The nanobody in this run covers a mostly helical surface of YbaB, a DNA-binding protein from Schaalia hyovaginalis. One helical stretch offers largely polar side chains, another mixes polar and hydrophobic ones, and a loop and strand lie at the edge. All structures and outcomes here are computational predictions, and none comes from an assay.

Target sequence: MGDVEEAYARLEAVRARAERQLREAQDRKDQFAQVSRDAQSHSATVRSPRGEVEVTAQATGRILNLTFSSNALALGSEKLAALVTETIARAQHDAATQGITLMSSVLPGDSPFYRSLSVQIEDTFPAPPARPTRGCIIGGSQ

Starting nanobody: QVQLQESGGGLVQAGGSLRLSCAASGSISSNNYMGWYRQAPGKQREFVAISLSRGNLYAGSVKGRFTISRDNAKNTVYLQMNSLEPEDTAVYYCNVIQNSDHYWGQGTQVTVSA

In silico complex, binder last:
């Protein structure tokens, strides 16, 4: 009769394992949903190179704050408008990419998934082109 | 640059408890995430817990046994580890996520004996 008791113990172990695996899958789904909500509300603050404009944006694209320094007022309207547009684009891009970083750190996994999400973000919130940097004397004429 | 210092690791019997601490210093932004990872010998580093703005998140293997907490005034994160099992033996690393960058501590060894 120990064989019958042993068989019931093995069946209960299989059932317990299956229930645990199902619970773990549901937990991972809930974890992903939670971290995704935090990633969407994540914000980034970007300043223009001389601090003329400061923008805070969310990963969703929402602009939470926009401020100007006195130096911004000296730029003239066309240059200021271009700088604001560029700073907004960079803040939106940074917020979205930082949101992906958060998600990938908590639920590391399928690289194709995060690559696809990164492509989608570059389509929606492209980084503005990098401005030329100082660093060398230009030897040629323009 | 962010620097992290873990403490509180050690040797404990199965069923025991430990409390880890991690203090962050340097250029800390107001919008970052602090968490814990662990790496057992021969395994990849795995997520343990993270403090999020809308609550805390845990790996399924530690949920209900481990509790993360954070003191923003001290830029310090804690991990209370209860009901420790031999499978929890690992080097535990503090992590800060700031501006798409990860900052890591040196790690603190936790060893759980049967």
């Amino acid at each position: 009769m120990g064989d019958v008791e042993e068989a019931y113990a093995r069946l209960e172990a299989v059932r317990a394992r299956a229930e645990r695996q199902l619970r773990e899958a549901q937990d991972r789904k809930d974890q992903f949903a939670q971290v995704s909500r935090d990633a969407q509300s994540h914000s980034a603050t970007v300043r223009s190179p001389r601090g003329e404009v400061e923008v805070t944006a969310q990963a969703t694209g929402r602009i939470l704050n926009l401020t100007f320094s006195s130096n911004a007022l000296a730029l003239g309207s066309e240059k200021l408008a271009a700088l604001v547009t560029e700073t907004i684009a960079r803040a939106q891009h940074d917020a979205a990419t930082q949101g992906i970083t958060l998600m990938s750190s908590v639920l590391p996994g399928d690289s194709p998934f995060y690559r696809s999400l990164s492509v989608q973000i570059e389509d929606t919130f492209p980084a503005p082109p990098a401005r030329p940097t100082r660093g060398c004397i230009i030897g040629g004429s323009q | 640059q962010v620097q992290l210092q873990e403490s509180g690791g050690g040797l404990v019997q199965a069923g025991g408890s430990l409390r880890l601490s991690c203090a962050a210093s340097g250029s800390i932004s107001s919008n970052n995430y602090m968490g814990w990872y662990r790496q057992a010998p021969g395994k990849q580093r795995e997520f343990v817990a993270i403090s999020l703005s809308r609550g805390n998140l845990y790996a399924g293997s530690v949920k209900g046994r481990f509790t993360i907490s954070r003191d923003n005034a001290k830029n310090t994160v804690y991990l209370q580890m209860n009901s420790l099992e031999p499978e929890d033996t690992a080097v535990y690393y503090c992590n800060v996520i700031q501006n798409s960058d990860h900052y890591w501590g040196q790690g603190t060894q936790v060893t759980v004996s049967a």

Numbering runs sequentially along each chain, with no antibody scheme. Every substitution is in the binder, and each mutant is built on the best design so far, the incumbent.

## Y33→T and I97→V

What do two smaller side chains do? The binder's Y33, in CDR1, hydrogen-bonds to target H42 and packs against H42 and L102, while I97 in CDR3 also touches L102.

The mutant ranks far lower. It has no reliable pose, so lost packing around L102 is only a plausible explanation.

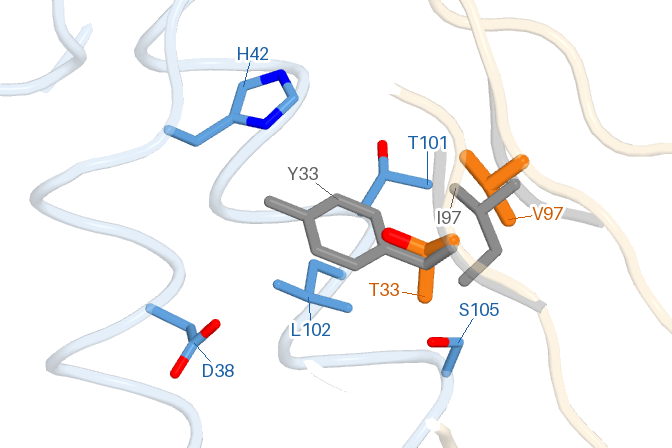
Y33→T and I97→V overlaid on the earlier pose near target H42 and L102, with old side chains gray, new ones orange and target residues blue. Only one of the repeated predictions is pictured each time, with dashes for its possible hydrogen bonds; the text goes by what most predictions agree on, which may be fewer bonds.

## Y33→K and N56→R

How do two positive charges fare? They replace Y33, the partner of target H42 and L102, and CDR2's N56, which grazes target Q34.

The pair is predicted to destabilize the complex greatly. K33 keeps L102 but loses H42, R56 makes a backbone hydrogen bond to Q34, and two CDR2 contacts with target D38 disappear. New CDR3 contacts apparently cannot cover these losses.

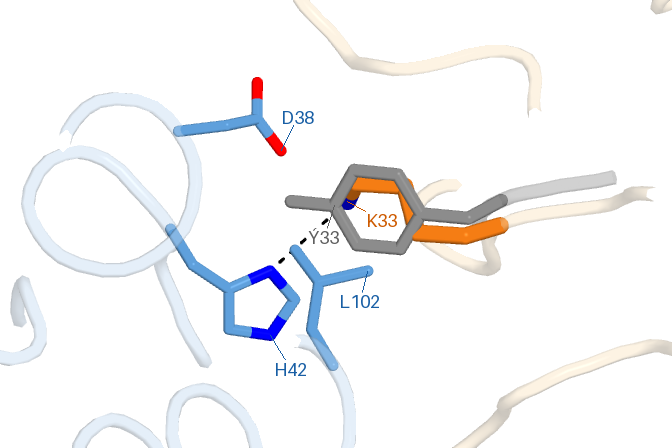
Y33→K beside target D38, H42 and L102.

## R54→S and N56→P

What happens with serine and proline in CDR2? R54 packs on target D38 but sits near the like-charged target R37, and N56 only brushes Q34.

This mutant is predicted to bind more tightly and becomes the incumbent. S54 hydrogen-bonds to Q34 and D38, and the P56 backbone bonds to Q34, though binder S53 loses its side-chain bond to D38. Relieved repulsion and a stiffer loop could both contribute.

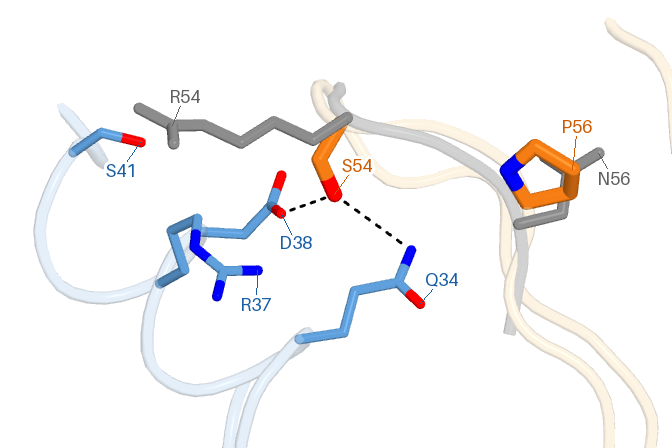
R54→S and N56→P among target Q34, R37, D38 and S41.

## N31→H, L52→F, S54→A and Y58→I

Can four contact residues change together? N31 bonds to the backbone of target S43, and L52 packs against target Q34, V35, D38 and L102. S54 bonds to Q34 and D38, and the Y58 backbone to target Q31.

The design ranks far lower, with no trustworthy pose. Crowding at 52 and the missing hydroxyl at 54 are possible causes, but neither is isolated.

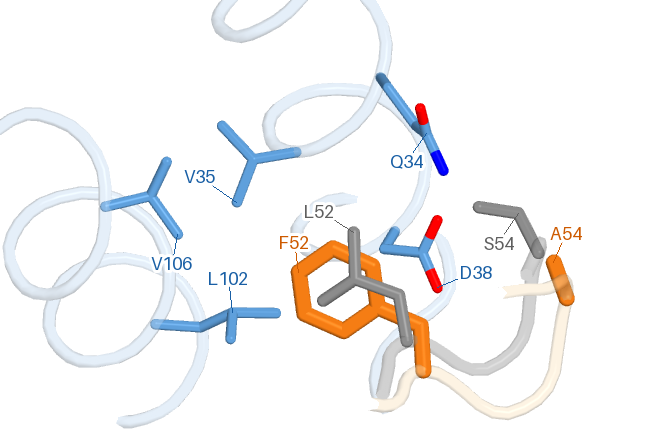
L52→F and S54→A overlaid on the earlier pose near target Q34, V35, D38 and L102.

## L52→N, G55→Y, L57→H and H102→S

What about a more polar set? L52 nestles between the target's helical stretches, the G55 backbone bonds to target Q34, L57 packs on target Q31, Q34 and V106, and the binder's H102 rests on target S105.

Together they are predicted to be very harmful. The model finds no convincing pose, so contacts cannot explain the drop.

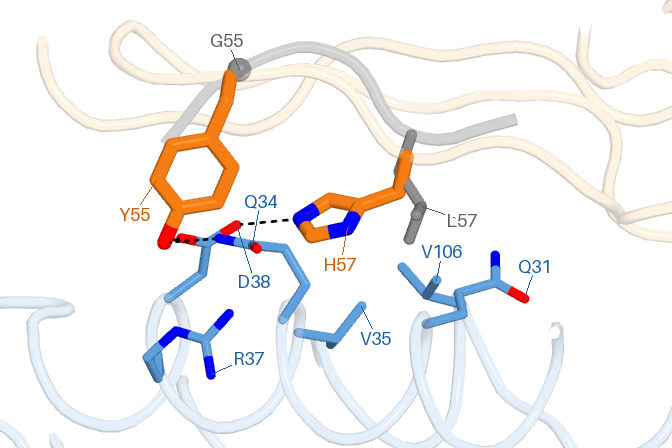
L57→H and G55→Y near target Q31, Q34, R37 and D38.

## S53→R, L57→W, A59→K and S100→Q

Is there room for longer side chains? The S53 backbone bonds to target D38, and L57 lies against Q31, Q34 and V106. A59 skims Q31, and S100 in CDR3 bonds to target T101.

The prediction is weaker binding. R53 adds bonds to target S41, Q100 engages target T97 and Q98, and K59 finds no steady partner. W57 trades V106 for target D30, suggesting an awkward fit despite the added contacts elsewhere.

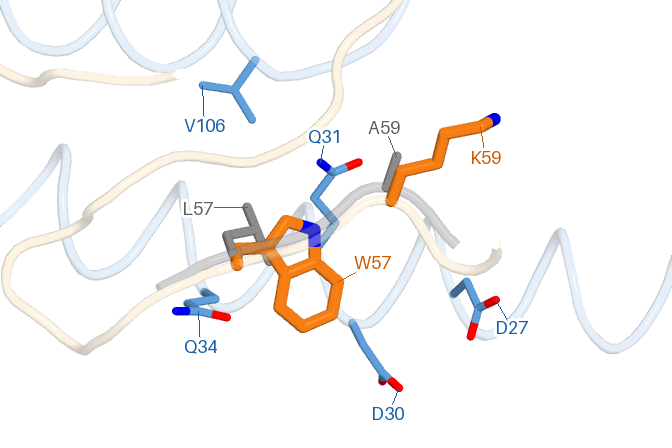
L57→W and A59→K near target D27, D30, Q31, Q34 and V106.

## S100→D

Does an acid suit CDR3? The serine it replaces hydrogen-bonds to target T101.

The ranking barely moves, and the incumbent stays. D100 bonds to target T97, T101 and the Q98 backbone, but these bonds may only repay the cost of pulling a carboxylate away from water.

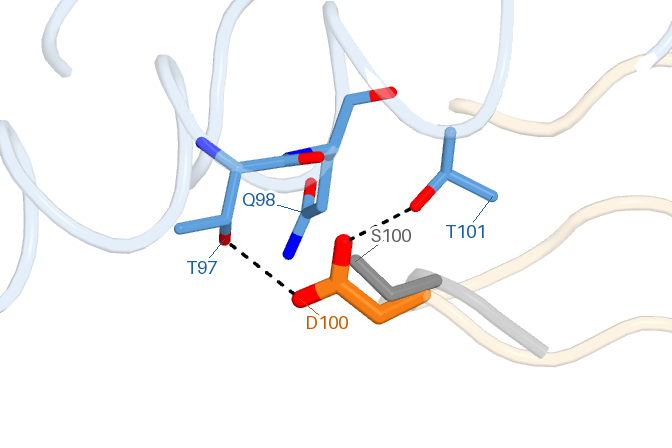
S100→D beside target T97, Q98 and T101.

## Y33→L

Can leucine stand in for tyrosine? Y33 touches both target H42 and L102.

This single substitution is predicted to weaken binding sharply. L33 keeps L102 but loses both the packing and the hydrogen bond with H42, which probably accounts for the fall, even though binder S53 regains a bond to target D38.

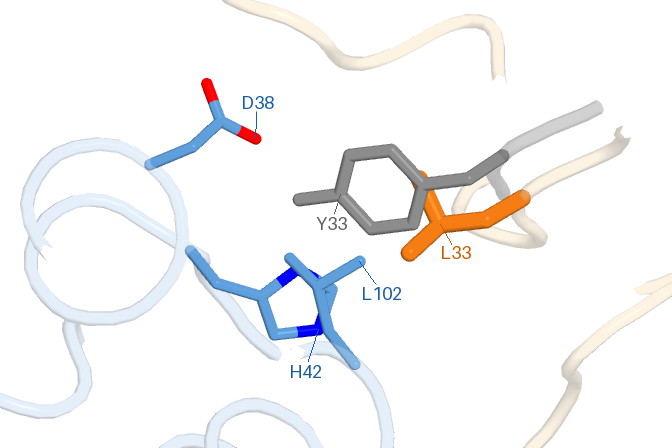
Y33→L beside target D38, H42 and L102.

## L52→Y

How does a ring behave at 52? The leucine packs against target Q34, V35, D38 and L102.

The mutant ranks far below the incumbent. Y52 adds a bond to the L102 backbone but leaves Q34, and binder S54 loses its Q34 bond too. The bulkier ring seems to disturb how CDR2 sits on the helix.

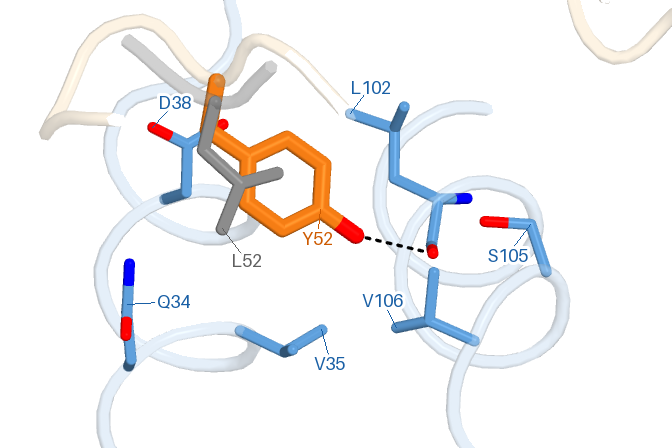
L52→Y among target Q34, V35, D38, L102 and V106.

## L57→I and N99→K

What follows from an isomer in CDR2 and a lysine in CDR3? L57 contacts target Q31, Q34 and V106, while N99 hardly reaches target Q98.

The pair is predicted to be harmless but no help, so it is not kept. I57 has the same partners and K99 remains marginal. Elsewhere, binder N31 gains contacts with target H42 and S43, while L52 slips off Q34.

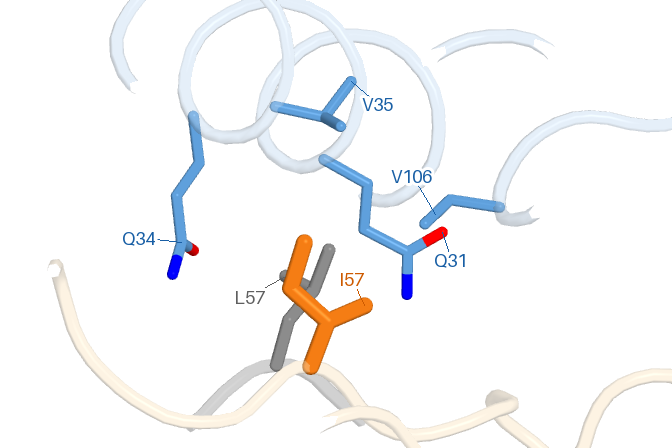
L57→I near target Q31, Q34, V35 and V106.

## Y33→F and Y58→K

What happens when two tyrosines go? Y33 bonds to target H42 and packs on it and L102, and Y58 holds target Q31 through its backbone.

The complex is predicted to be much less stable. F33 keeps only the H42 packing, K58 scarcely meets Q31, and binder S54 loses its Q34 bond. The hydroxyl at 33 may matter, though the second substitution clouds that inference.

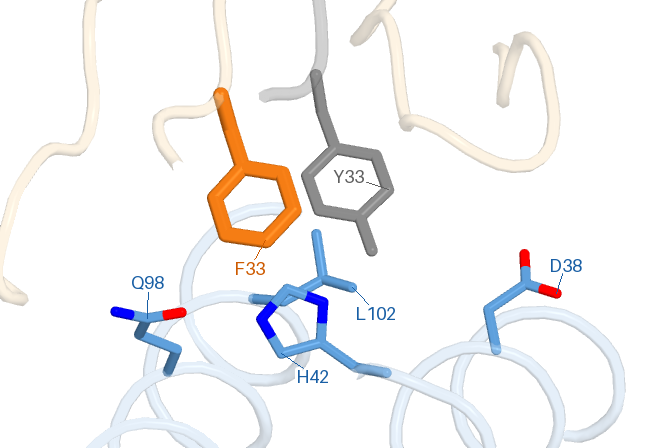
Y33→F beside target D38, H42, Q98 and L102.

## L57→W and S100→Q

How do these two behave without the changes at 53 and 59? L57 packs on target Q31, Q34 and V106, and S100 bonds to target T101.

They rank far lower. The pose shifts, W57 moves onto target V35, D38 and L102, and Q100 makes only glancing contact. Binder N31 loses S43 and Y33 loses L102, so the large indole may be displacing the nanobody.

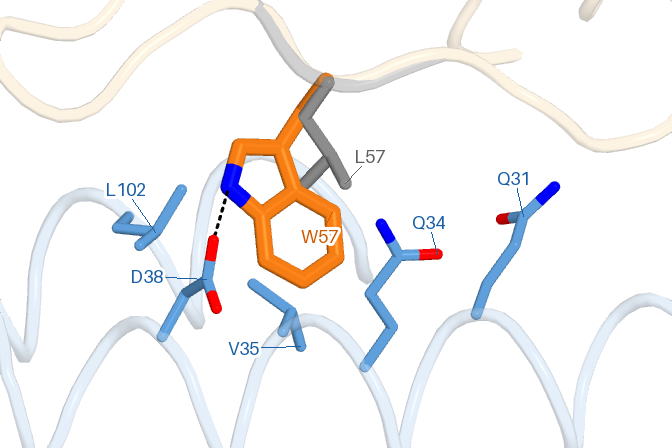
L57→W near target Q31, Q34, V35, D38 and L102, with the old binder overlaid on the new pose.

## S100→H

Does an imidazole make a difference at 100? The incumbent's serine bonds to target T101.

Predicted binding is essentially unchanged, and serine stays. H100 bonds to target T97 and packs on T97 and Q98, apparently an even exchange.

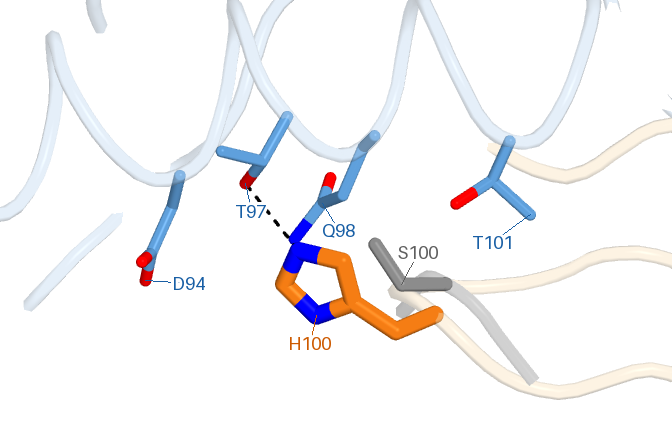
S100→H near target D94, T97, Q98 and T101.

## L57→T

What does a small polar residue do at 57? Leucine lies against target Q31, Q34 and V106.

The substitution is predicted to stabilize the complex and is carried forward. T57 packs on Q31 and hydrogen-bonds to it. The binder's framework K63 gains a salt bridge with target D27, and its H102 bonds to target S105. A short hydroxyl side chain probably suits this glutamine-lined surface and lets the binder settle.

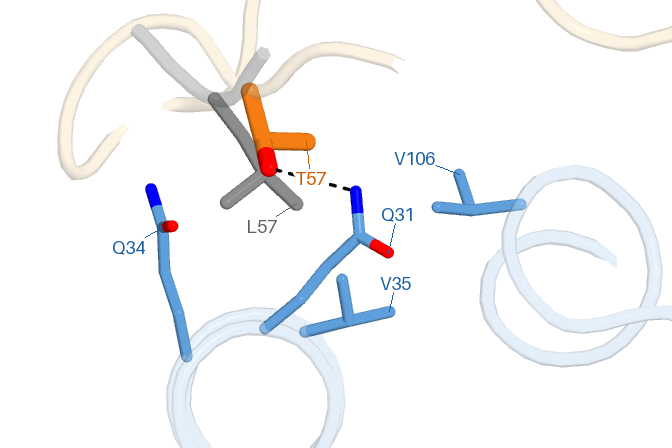
L57→T near target Q31, Q34, V35 and V106.

## N32→D, S53→K, N99→G and S100→T

What comes of changing all three CDRs? N32 has no steady contact, the S53 backbone bonds to target D38, and N99 grazes target Q98. S100 now bonds to target T101 and the Q98 backbone.

The mutant ranks higher and takes over as incumbent. T100 packs on target T97 and Q98 in place of serine's bonds, while the other three contact much as before. The contacts do not clearly explain the gain, and no one substitution can claim it.

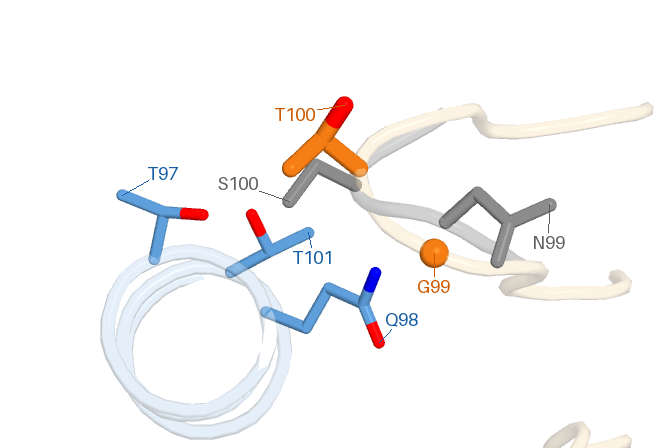
S100→T and N99→G beside target T97, Q98 and T101.

## Y33→A and Y58→L

Can aliphatic residues replace both tyrosines? Y33 engages target H42 and L102, and the Y58 backbone bonds to target Q31.

The mutant is predicted to bind far more weakly. L58 preserves the backbone bond, but A33 loses H42 and hardly reaches L102, making position 33 the likelier cause.

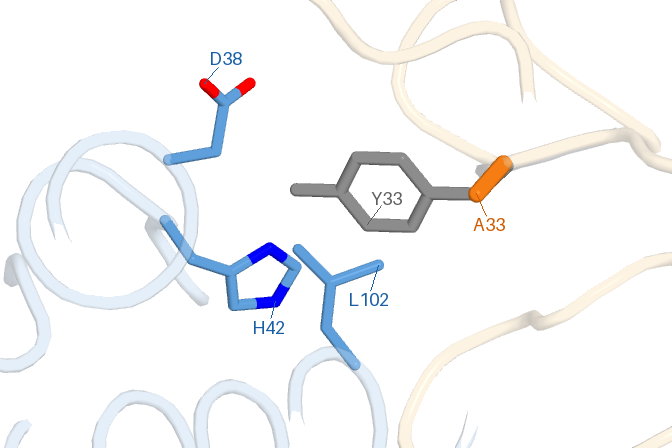
Y33→A beside target D38, H42 and L102.

## Y58→R

What does arginine alone do at 58? The tyrosine contacts target Q31 through its backbone.

The change is predicted to be neutral and is not adopted. R58 keeps that bond, which suggests the side chain matters little while the backbone stays put. Binder K63 adds packing on target D27 as T100 leaves T97.

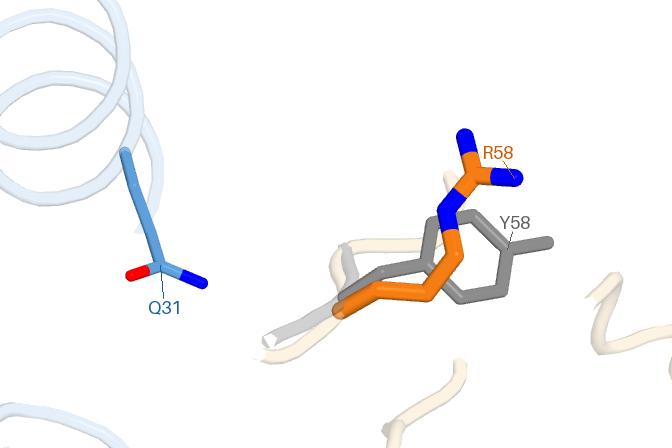
Y58→R beside target Q31.

## What the target wants

The best design carries N32→D, S53→K, R54→S, N56→P, L57→T, N99→G and S100→T. It ranks far above the start, with a confidently predicted interface.

Its sequence: QVQLQESGGGLVQAGGSLRLSCAASGSISSNDYMGWYRQAPGKQREFVAISLKSGPTYAGSVKGRFTISRDNAKNTVYLQMNSLEPEDTAVYYCNVIQGTDHYWGQGTQVTVSA

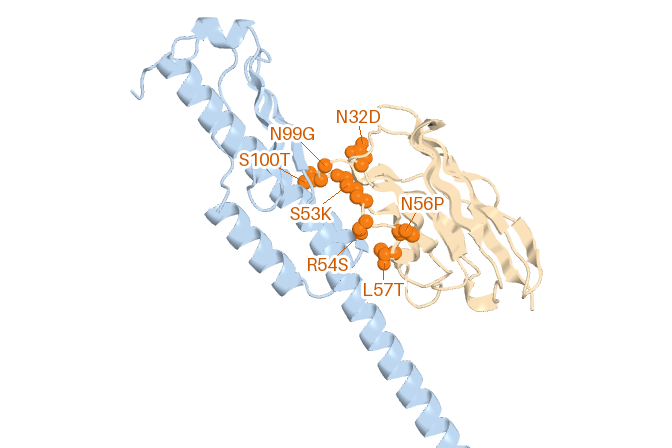
The whole complex, with the target pale blue, the binder pale orange and side chains that differ from the start as orange spheres.

The predictions favor tyrosine at binder position 33, against target H42 and L102, and leucine at 52, between the helical stretches. Every mutant altering either ranks far lower. Along target Q31, Q34 and D38, they favor a compact CDR2 with S54, P56 and T57, bonding through small hydroxyls and its backbone.

The binder's F47 and I50 cover target V106, and its Y37 and H102 bond to target S105, though the first three are never varied. Positions 58 and 100 accept some variety, and extra hydrogen bonds at 100 bring no predicted gain in themselves. The predictions argue against aromatic bulk at 52 or 57, and probably against a positive charge at 54, next to target R37.